Annotated variants of an antibody Fv against a DUF6497 family protein

The target is a DUF6497 family protein from Pseudooceanicola, and the sequence used here may be only one domain of it. The binder is an antibody Fv, a heavy-chain variable domain paired with a light-chain one. Everything below, structures and outcomes alike, was computed rather than measured: a model judged how well each interface should bind. Residues are numbered sequentially along each chain as shown.

Target sequence: MPSDSGPSVSVPSGRALSLQEVREETQPDGTLWLRLRYVAPGMTRADRAAVADDFQALCQTDALRYQPQAPVTAAQAVISIAAAPMEFGVSNPEIPQFFEAFRLENGTCIWEAF

Starting design, heavy chain and then light chain: VH: QVQLKESGPGLVQPSQTLSLTCTVSGFSLTNYGVNWVRQATGRGLEWMGGVYLNGNKSYNSALKSRLTITRDTSKSQVFLKMHSLQSEDTATYYCARGRSYDFNAVTAFVAWGQGTTVTVSS VL: DIQMTQSPASLSASLGETVTIECRASEDVYKALAWYQQKPGKSPQLLIYNANKLLTGVPSRFSGSGSGTQYSLKINSLQSEDVASYFCQHLEIPPATFGGGTKLELK

Here is the predicted structure of the unmutated complex.
Amino acid sequence: MPSDSGPSVSVPSGRALSLQEVREETQPDGTLWLRLRYVAPGMTRADRAAVADDFQALCQTDALRYQPQAPVTAAQAVISIAAAPMEFGVSNPEIPQFFEAFRLENGTCIWEAF
Amino acid sequence: QVQLKESGPGLVQPSQTLSLTCTVSGFSLTNYGVNWVRQATGRGLEWMGGVYLNGNKSYNSALKSRLTITRDTSKSQVFLKMHSLQSEDTATYYCARGRSYDFNAVTAFVAWGQGTTVTVSS
Amino acid sequence: DIQMTQSPASLSASLGETVTIECRASEDVYKALAWYQQKPGKSPQLLIYNANKLLTGVPSRFSGSGSGTQYSLKINSLQSEDVASYFCQHLEIPPATFGGGTKLELK
Repeated sequence: MPSDSGPSVSVPSGRALSLQEVREETQPDGTLWLRLRYVAPGMTRADRAAVADDFQALCQTDALRYQPQAPVTAAQAVISIAAAPMEFGVSNPEIPQFFEAFRLENGTCIWEAF
Repeated sequence: QVQLKESGPGLVQPSQTLSLTCTVSGFSLTNYGVNWVRQATGRGLEWMGGVYLNGNKSYNSALKSRLTITRDTSKSQVFLKMHSLQSEDTATYYCARGRSYDFNAVTAFVAWGQGTTVTVSS
Repeated sequence: DIQMTQSPASLSASLGETVTIECRASEDVYKALAWYQQKPGKSPQLLIYNANKLLTGVPSRFSGSGSGTQYSLKINSLQSEDVASYFCQHLEIPPATFGGGTKLELK
């Protein structure tokens, strides 16, 4: 799907985002979690409110449409937006990064704080 | 079911080291961070620090010099050690679970242990 | 560190009243703010995340608002089970400091 392999850019903030990677994480109970890791060059801590609605939009488009390699449907998506590409699992306080998590249920992304 | 439970001594003497254990169930420490929060009687809540899904740690700067948080993911346990105890360290100590994140520090806590009361008294 | 100042420290109100609890941050927290309820002898319970997002199961009479450095928790039509201490917490950068709390009592 060539049109889906490039940046995912139609978000409420109007900010240019690119997808760095998607990680699949099968949980001990067999459910599948996704981590969709985006980059927004030039984003600062001050932009948290400006990108707040982008998470839901990214979940509703990219997370719900993602075709897992695992033989199960995804149950949760964790979406991150970072100011620069980051290695997974590395903390860099100089690179702003924001997260939201969603339960994927009946074709809908439900905000999941927990 | 997500559960956290704190355990450790209830009474310690000044200058001693506090050692607490948080035993968790219903989630994996490789997917969720666990934080320590304390509350002195009749006072507010104080975030102490946490250990996160990739093993990264974050500490309250006021406690950092005497506080160590570690974990054993295979035993589903998180540990708190704090040396040089004083009377103002008397508090209820909670462990609490945050959200699943890309290790970035602090989040809100929806699952809390019941707390364990530690009294520092000579 | 970001300091969180909560007011009032205590509050008495009657059943059915609307109460508001304030939380001020020493610098912008960009709506990264949570509210907790703590009943006597119990652990805190999260009510609101990201300033205004209610957790599932929290009564709709609770609401949160604010931006920048000023945030509020509002309880419409106070019920007896709402007697508790309430705490705000920022979620912007470590340390994730809490406000000093507001003890809510019935008149």

In the modelled complex, the starting design lay across target strands, a helix and the C-terminal tail. Heavy-chain Asn31 hydrogen-bonded to target Gln27 and, with Tyr32, lay against target Trp33. Heavy-chain Arg99 formed a salt bridge with target Glu100 and reached the tail at Glu112, Ala113 and Phe114. On the other side, light-chain Tyr30 covered target Arg45, Ala46 and Arg48, while light-chain Glu92 paired its negative charge with the two arginines. Each variant below was built on the incumbent, meaning the best design so far.

The first variant combined heavy-chain Arg99Ile + Ser100Gln with light-chain Val29Ile + Asn50Tyr. Arg99 held the contacts just described, and Ser100 touched target Trp33. Val29 had no steady target contact, and Asn50 only grazed target Glu100. As for these four edits, the binder was predicted to end up binding about as well as before, so the starting design stayed the incumbent. Ile99 kept only target Phe114, while Tyr50 gained a hydrogen bond to target Arg48. That new polar contact may have offset the lost salt bridge, but the edits were not separated.

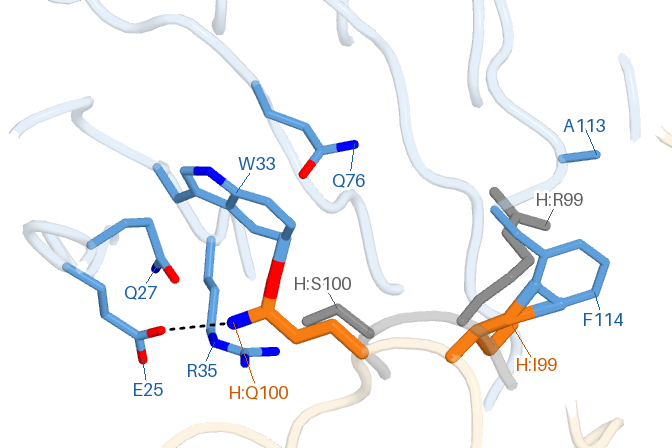
Heavy-chain Arg99Ile + Ser100Gln near target Trp33, Ala113 and Phe114, with the old side chains gray, the new ones orange and the target's residues blue. The close-ups each come from a single predicted structure, whose polar contacts are dashed; a bond that most other predictions lack is treated as absent in the text.

The next variant was heavy-chain Tyr101Phe. Tyr101 rested on target Phe99. The predicted consequence for complex formation with the target was a gain, and Phe101 was carried forward. The new ring touched target Val78 and Glu100 as well as Phe99, and this broader contact may explain the improvement.

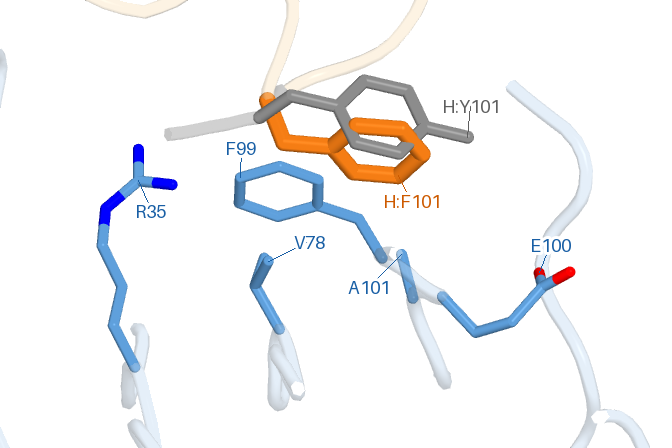
Heavy-chain Tyr101Phe beside target Val78, Phe99 and Glu100.

Light-chain Tyr30Lys came next. Tyr30 lay over target Arg45 and Ala46, and its backbone hydrogen-bonded to target Arg48. Within the binder, this change was predicted to decrease affinity for the target, and it was dropped. Lys30 kept only Ala46, and light-chain Glu92 lost its packing against Arg45. Losing the broad aromatic ring is a likely reason.

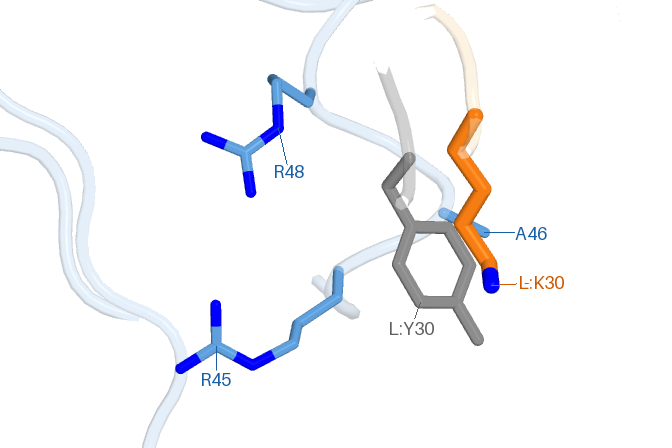
Light-chain Tyr30Lys near target Arg45, Ala46 and Arg48.

Another variant joined four heavy-chain edits: Asn31Lys + Asn54Tyr + Gly98Arg + Phe101Arg. Asn31 bonded to target Gln27 and touched Trp33, Asn54 hydrogen-bonded to the backbone of target Gly89, Gly98 touched nothing steadily, and Phe101 had the contacts gained earlier. Relative to the incumbent, this variant would probably bind much worse, according to the model, and it was not kept. The model could not place the complex reliably, so there are no new contacts to interpret. Three added positive charges and a bulky ring may have been too much together, but no single edit can be blamed.

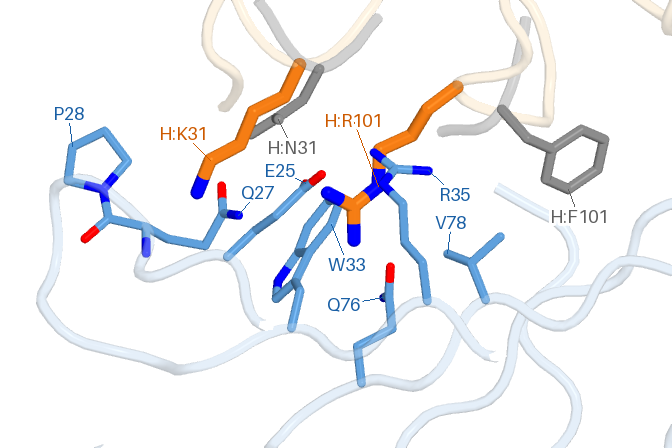
Heavy-chain Asn31Lys and Phe101Arg, laid onto the earlier design's pose, near target Gln27, Trp33 and Val78.

Heavy-chain Gly98Ser + light-chain Tyr30Lys followed. Gly98 had no steady target contact, and Tyr30 held the same helix contacts as before. Under this pair, the interface was predicted to become weaker, and the incumbent stayed. Ser98 still touched nothing, while Lys30 reached target Arg45 and Ala46 but lost the backbone bond to Arg48. The result agrees with the earlier lysine variant, again consistent with a need for the ring.

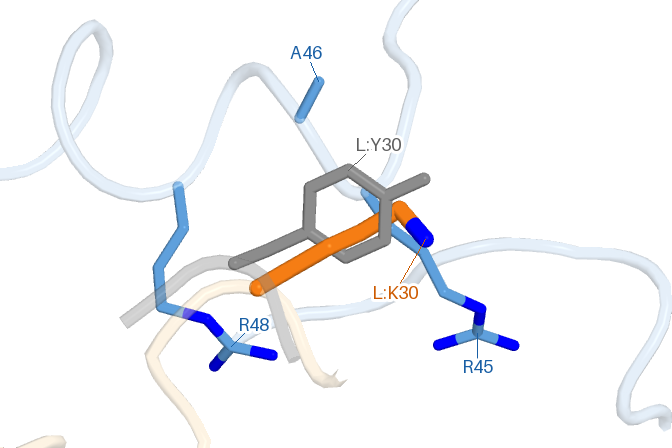
Light-chain Tyr30Lys near target Arg45, Ala46 and Arg48, from the variant that also carried heavy-chain Gly98Ser.

Heavy-chain Asn31Pro + Arg97Tyr altered two loops. Asn31 bonded to target Gln27 and lay on Trp33, while Arg97 made slight contact with target Phe114. With both edits, the binder was predicted to end up binding far worse, and neither was kept. Pro31 still touched Trp33 but lost the bond to Gln27, Tyr97 had no steady contact, and heavy-chain Arg99 lost its salt bridge with target Glu100. Proline's side chain cannot hydrogen-bond, which may have contributed, though the pair was not separated.

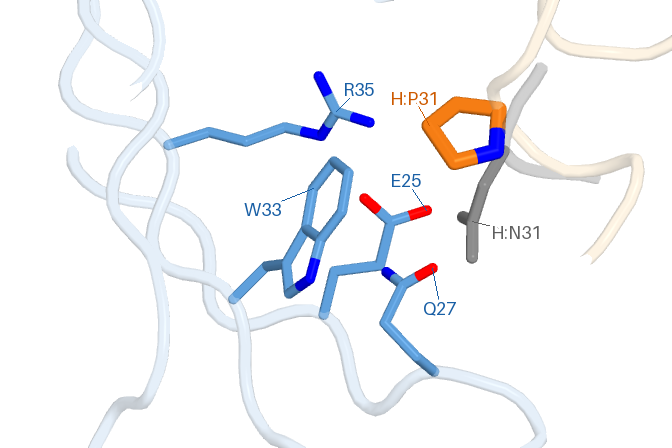
Heavy-chain Asn31Pro near target Gln27 and Trp33.

Heavy-chain Val110Trp enlarged a side chain that sat against target Phe114. The predicted consequence for complex formation was a loss, so Val110 stayed. Trp110 still met Phe114, but light-chain Leu46 and Leu55 no longer did. The larger side chain may simply have fitted poorly.

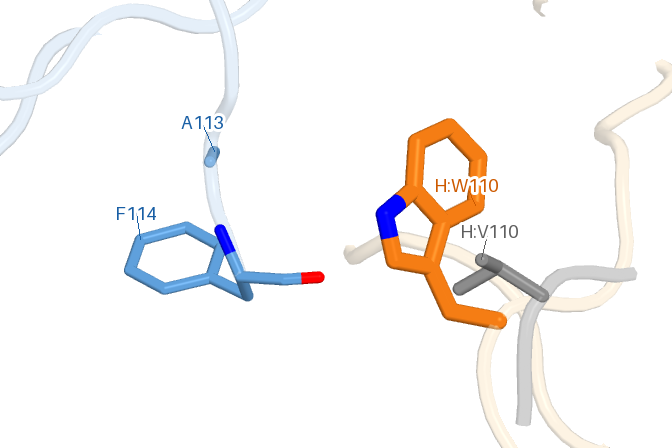
Heavy-chain Val110Trp near target Ala113 and Phe114.

Heavy-chain Phe101Asp replaced the ring that touched target Val78, Phe99 and Glu100. This change was predicted to leave the binder's affinity essentially unaltered, and the incumbent kept Phe101. Asp101 touched only Phe99, yet contacts appeared elsewhere, including one between heavy-chain Leu53 and target Phe88. These may have compensated, so an aromatic ring did not look strictly necessary here.

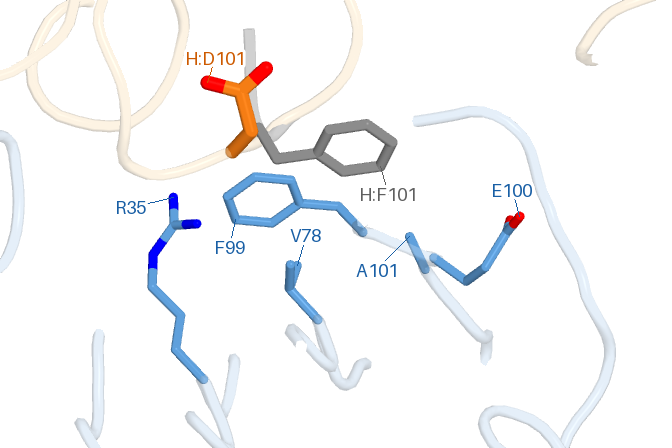
Heavy-chain Phe101Asp near target Val78, Phe99 and Glu100.

Heavy-chain Gly98Asn changed a residue without steady target contact. Relative to the incumbent, it would probably bind about the same, by the model's estimate, and it was not adopted. Asn98 also touched nothing, which fits the flat result. Light-chain Leu46 and Leu55 lost target Phe114 here too, so that loss alone cannot explain the poorer Trp110 variant.

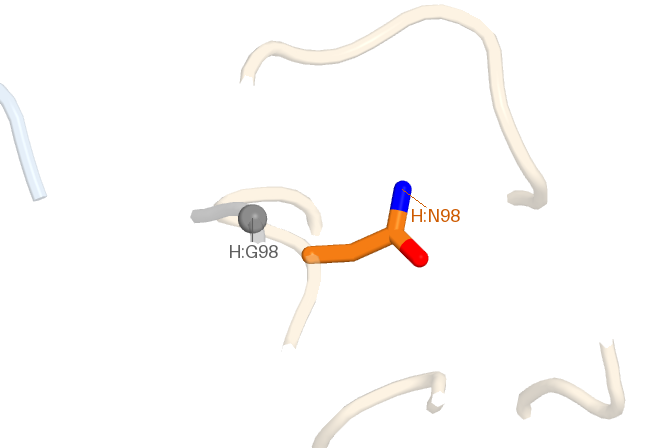
Heavy-chain Gly98Asn, with no target residue close enough to be drawn.

Heavy-chain Asn31Ser + light-chain Lys53Arg came as a pair. Asn31 had its bond to target Gln27 and its contact with Trp33, while Lys53 had no steady contact in the incumbent. Under these edits, the interface was predicted to become stronger, and both were carried forward. Ser31 preserved both of Asn31's contacts, and Arg53 formed a salt bridge with target Glu100 and lay against Trp111. The new charge pairing may have helped, but the edits were not tested apart.

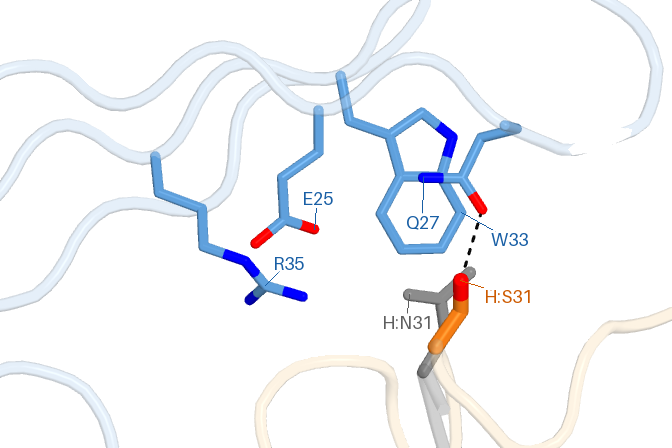
Heavy-chain Asn31Ser near target Gln27 and Trp33.

Heavy-chain Asp102Glu lengthened an acidic side chain that had made no steady target contact. As for this edit, the binder was predicted to end up binding about as well as before, so Asp102 stayed for the time being. Yet Glu102 formed a salt bridge with target Arg37, touched Phe88 and Phe99, and hydrogen-bonded to the backbone of Gly89. The contacts do not explain why such additions brought no predicted benefit.

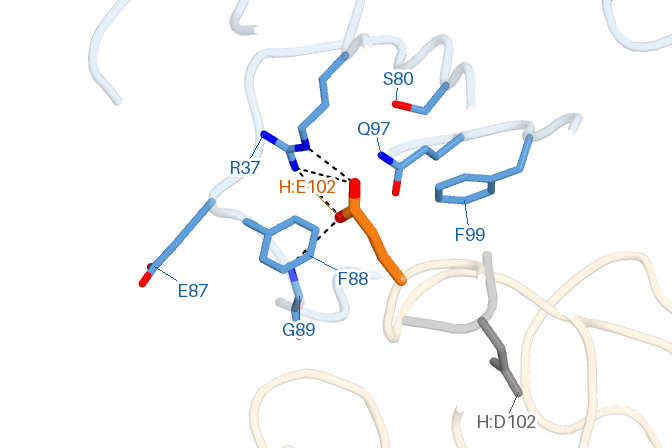
Heavy-chain Asp102Glu near target Arg37, Phe88, Gly89 and Phe99, with the old binder laid onto the new pose.

Then came heavy-chain Phe103Arg with light-chain Tyr30Phe + Asn50Lys + Glu92Pro. Phe103 lay on target Gly89, Tyr30 covered the helix, Asn50 lightly touched target Arg48 and Glu100, and Glu92 paired with Arg45 and Arg48. The predicted consequence for complex formation was a large loss, and all four edits were discarded. No reliable placement emerged, so contacts cannot settle the cause. Removing Glu92's negative charge beside two arginines may have hurt, but the variant does not isolate it.

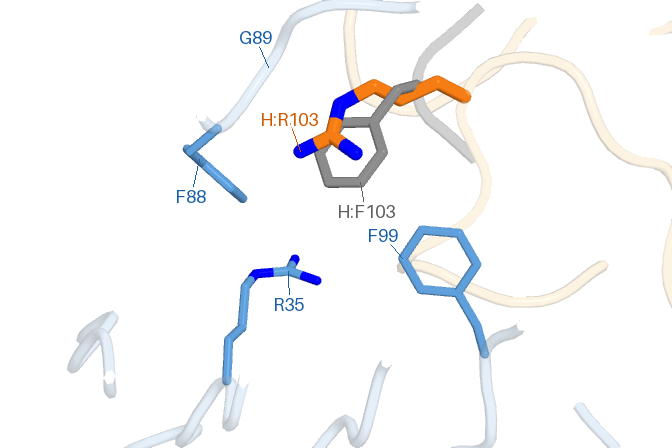
Heavy-chain Phe103Arg near target Phe88, Gly89 and Phe99.

Heavy-chain Asp102Glu + Phe103Pro was joined with light-chain Val29Ile + Lys31Asp. Asp102 and Val29 had no steady contacts, Phe103 lay on target Gly89, and Lys31 lightly touched target Arg48 and Ala49. Together, these changes were predicted to increase the binder's affinity by a large margin, and all four were carried forward. Glu102 again paired with target Arg37, Pro103 touched Gly89 and Ser91, and heavy-chain Asn104 gained hydrogen bonds to the backbones of target Asn92 and Ile95. Those added polar contacts may underlie the gain. Glu102 alone had brought no clear change, and the other three edits were not isolated.

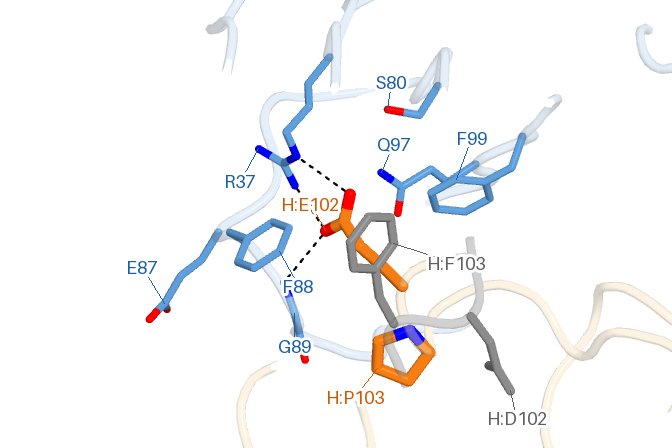
Heavy-chain Asp102Glu + Phe103Pro near target Arg37, Phe88, Gly89 and Phe99, with the old binder laid onto the new pose.

Heavy-chain Arg99Tyr + light-chain Arg53Lys was built on that design. Arg99 held its salt bridge with target Glu100 and its tail contacts, while Arg53 now touched only target Trp111. Relative to the incumbent, this variant would probably bind much worse, the model indicated, and it was rejected. Tyr99 kept only Phe114, and Lys53 kept Trp111. Losing Arg99's charge may have mattered, although Ile99 had been tolerated earlier among other edits.

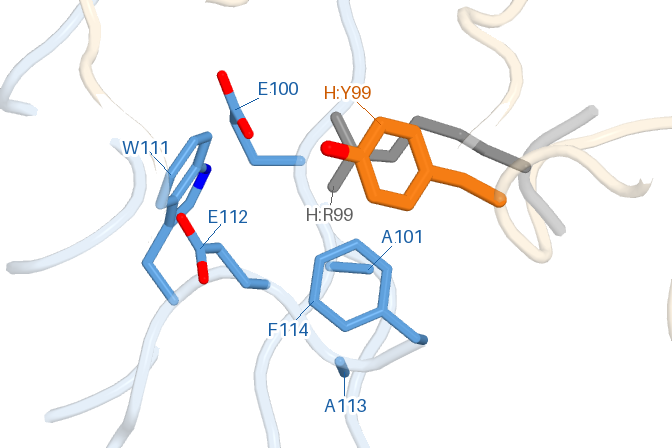
Heavy-chain Arg99Tyr near target Glu100, Ala113 and Phe114.

Heavy-chain Tyr32Phe removed only a hydroxyl from a ring lying on target Trp33. Under this edit, the interface was predicted to become weaker, and Tyr32 was retained. Phe32 kept Trp33 and even added Phe114, while heavy-chain Glu102 lost its packing on Gly89. The missing polar group may matter, but the contacts give no clear explanation.

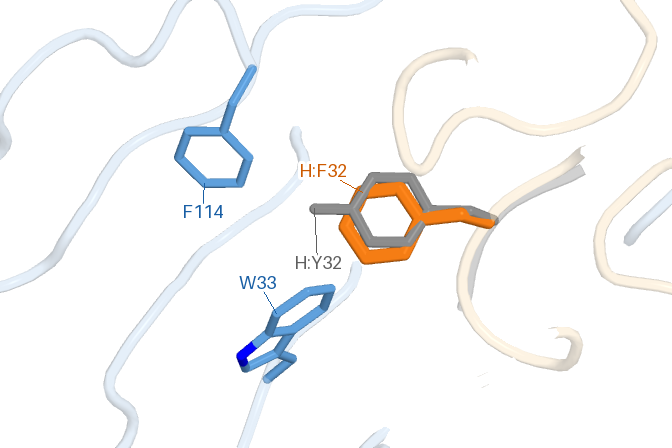
Heavy-chain Tyr32Phe near target Trp33 and Phe114.

Light-chain Tyr30Asp + Arg53Trp changed two positions. Tyr30 touched target Arg45, Ala46 and Arg48, and Arg53 touched Trp111. With both edits, the binder was predicted to end up binding far worse, and the incumbent stood. Asp30 kept Arg45 and the backbone bond to Arg48, and Trp53 kept Trp111. A negative charge near the arginines evidently did not rescue the pair, and the lost Tyr30 ring is again a plausible contributor.

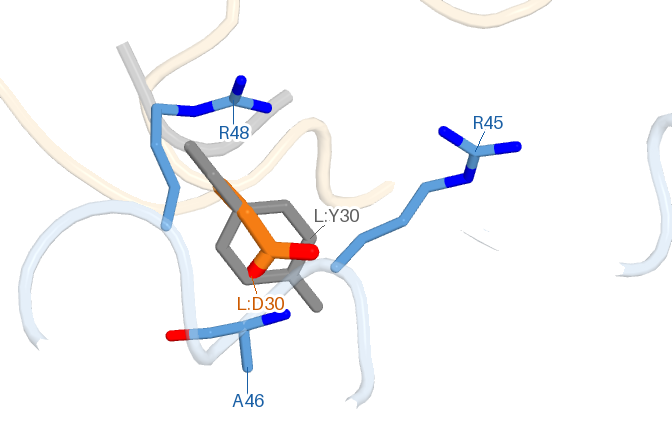
Light-chain Tyr30Asp near target Arg45, Ala46 and Arg48.

Heavy-chain Asn104Ser shortened a residue that touched target Met86, Ser91, Asn92 and Gln97, with hydrogen bonds to Gln97 and to the backbones of Asn92 and Ile95. The predicted consequence for complex formation was a large loss, and Asn104 was kept. Ser104 made only slight contact with Ser91. The smaller side chain probably could not replace asparagine's network.

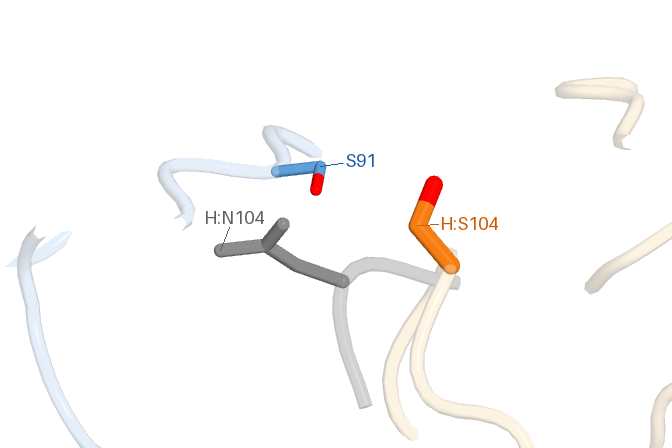
Heavy-chain Asn104Ser near target Ser91, with the old binder laid onto the new pose.

The best design overall was therefore the one that introduced Glu102 and Pro103, which also carried the earlier Phe101, Ser31 and light-chain Arg53 edits. It was predicted to bind far better than the starting design.

Final design, heavy chain and then light chain: VH: QVQLKESGPGLVQPSQTLSLTCTVSGFSLTSYGVNWVRQATGRGLEWMGGVYLNGNKSYNSALKSRLTITRDTSKSQVFLKMHSLQSEDTATYYCARGRSFEPNAVTAFVAWGQGTTVTVSS VL: DIQMTQSPASLSASLGETVTIECRASEDIYDALAWYQQKPGKSPQLLIYNANRLLTGVPSRFSGSGSGTQYSLKINSLQSEDVASYFCQHLEIPPATFGGGTKLELK

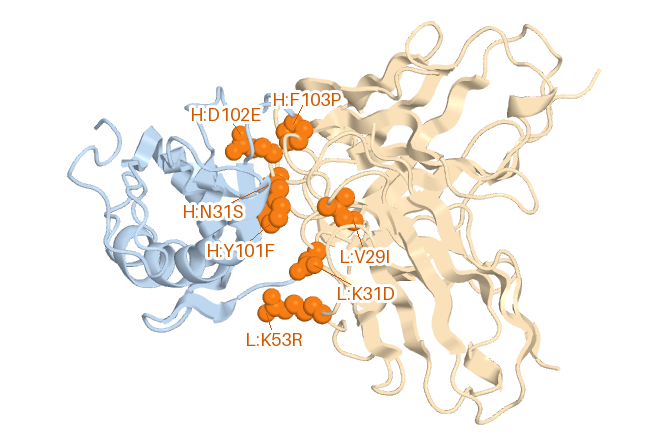
The whole final complex, with the target pale blue, the binder pale orange and the side chains that differ from the start shown as orange spheres.

Taken together, the predictions favor a binder that meets this target with distinct chemistry in each region. Near target Gln27 and Trp33, they favor a small polar residue at heavy-chain 31 and tyrosine at 32. Around target Met86 to Gln97, asparagine at heavy-chain 104 has the clearest support, since one edit alone brought a large predicted loss. Glutamate at 102 can pair with target Arg37, but its benefit appeared only alongside other edits. At heavy-chain 101, phenylalanine looked better than tyrosine, though aspartate performed similarly.

Toward the tail, the predictions favor the modest valine at heavy-chain 110 over tryptophan. Arginine at 99 suits target Glu100, but its importance remains uncertain because its replacements came in combinations. Over target Arg45 and Arg48, light-chain Tyr30 is worth keeping: lysine alone looked worse, and aspartate fared badly in a pair. Light-chain Glu92 offers matching negative charge there, though its own contribution was never isolated. Light-chain Arg53 came with a gain, but only together with heavy-chain Ser31. The main things to avoid are losing the Asn104 network, stripping the ring from light-chain 30, and crowding the tail.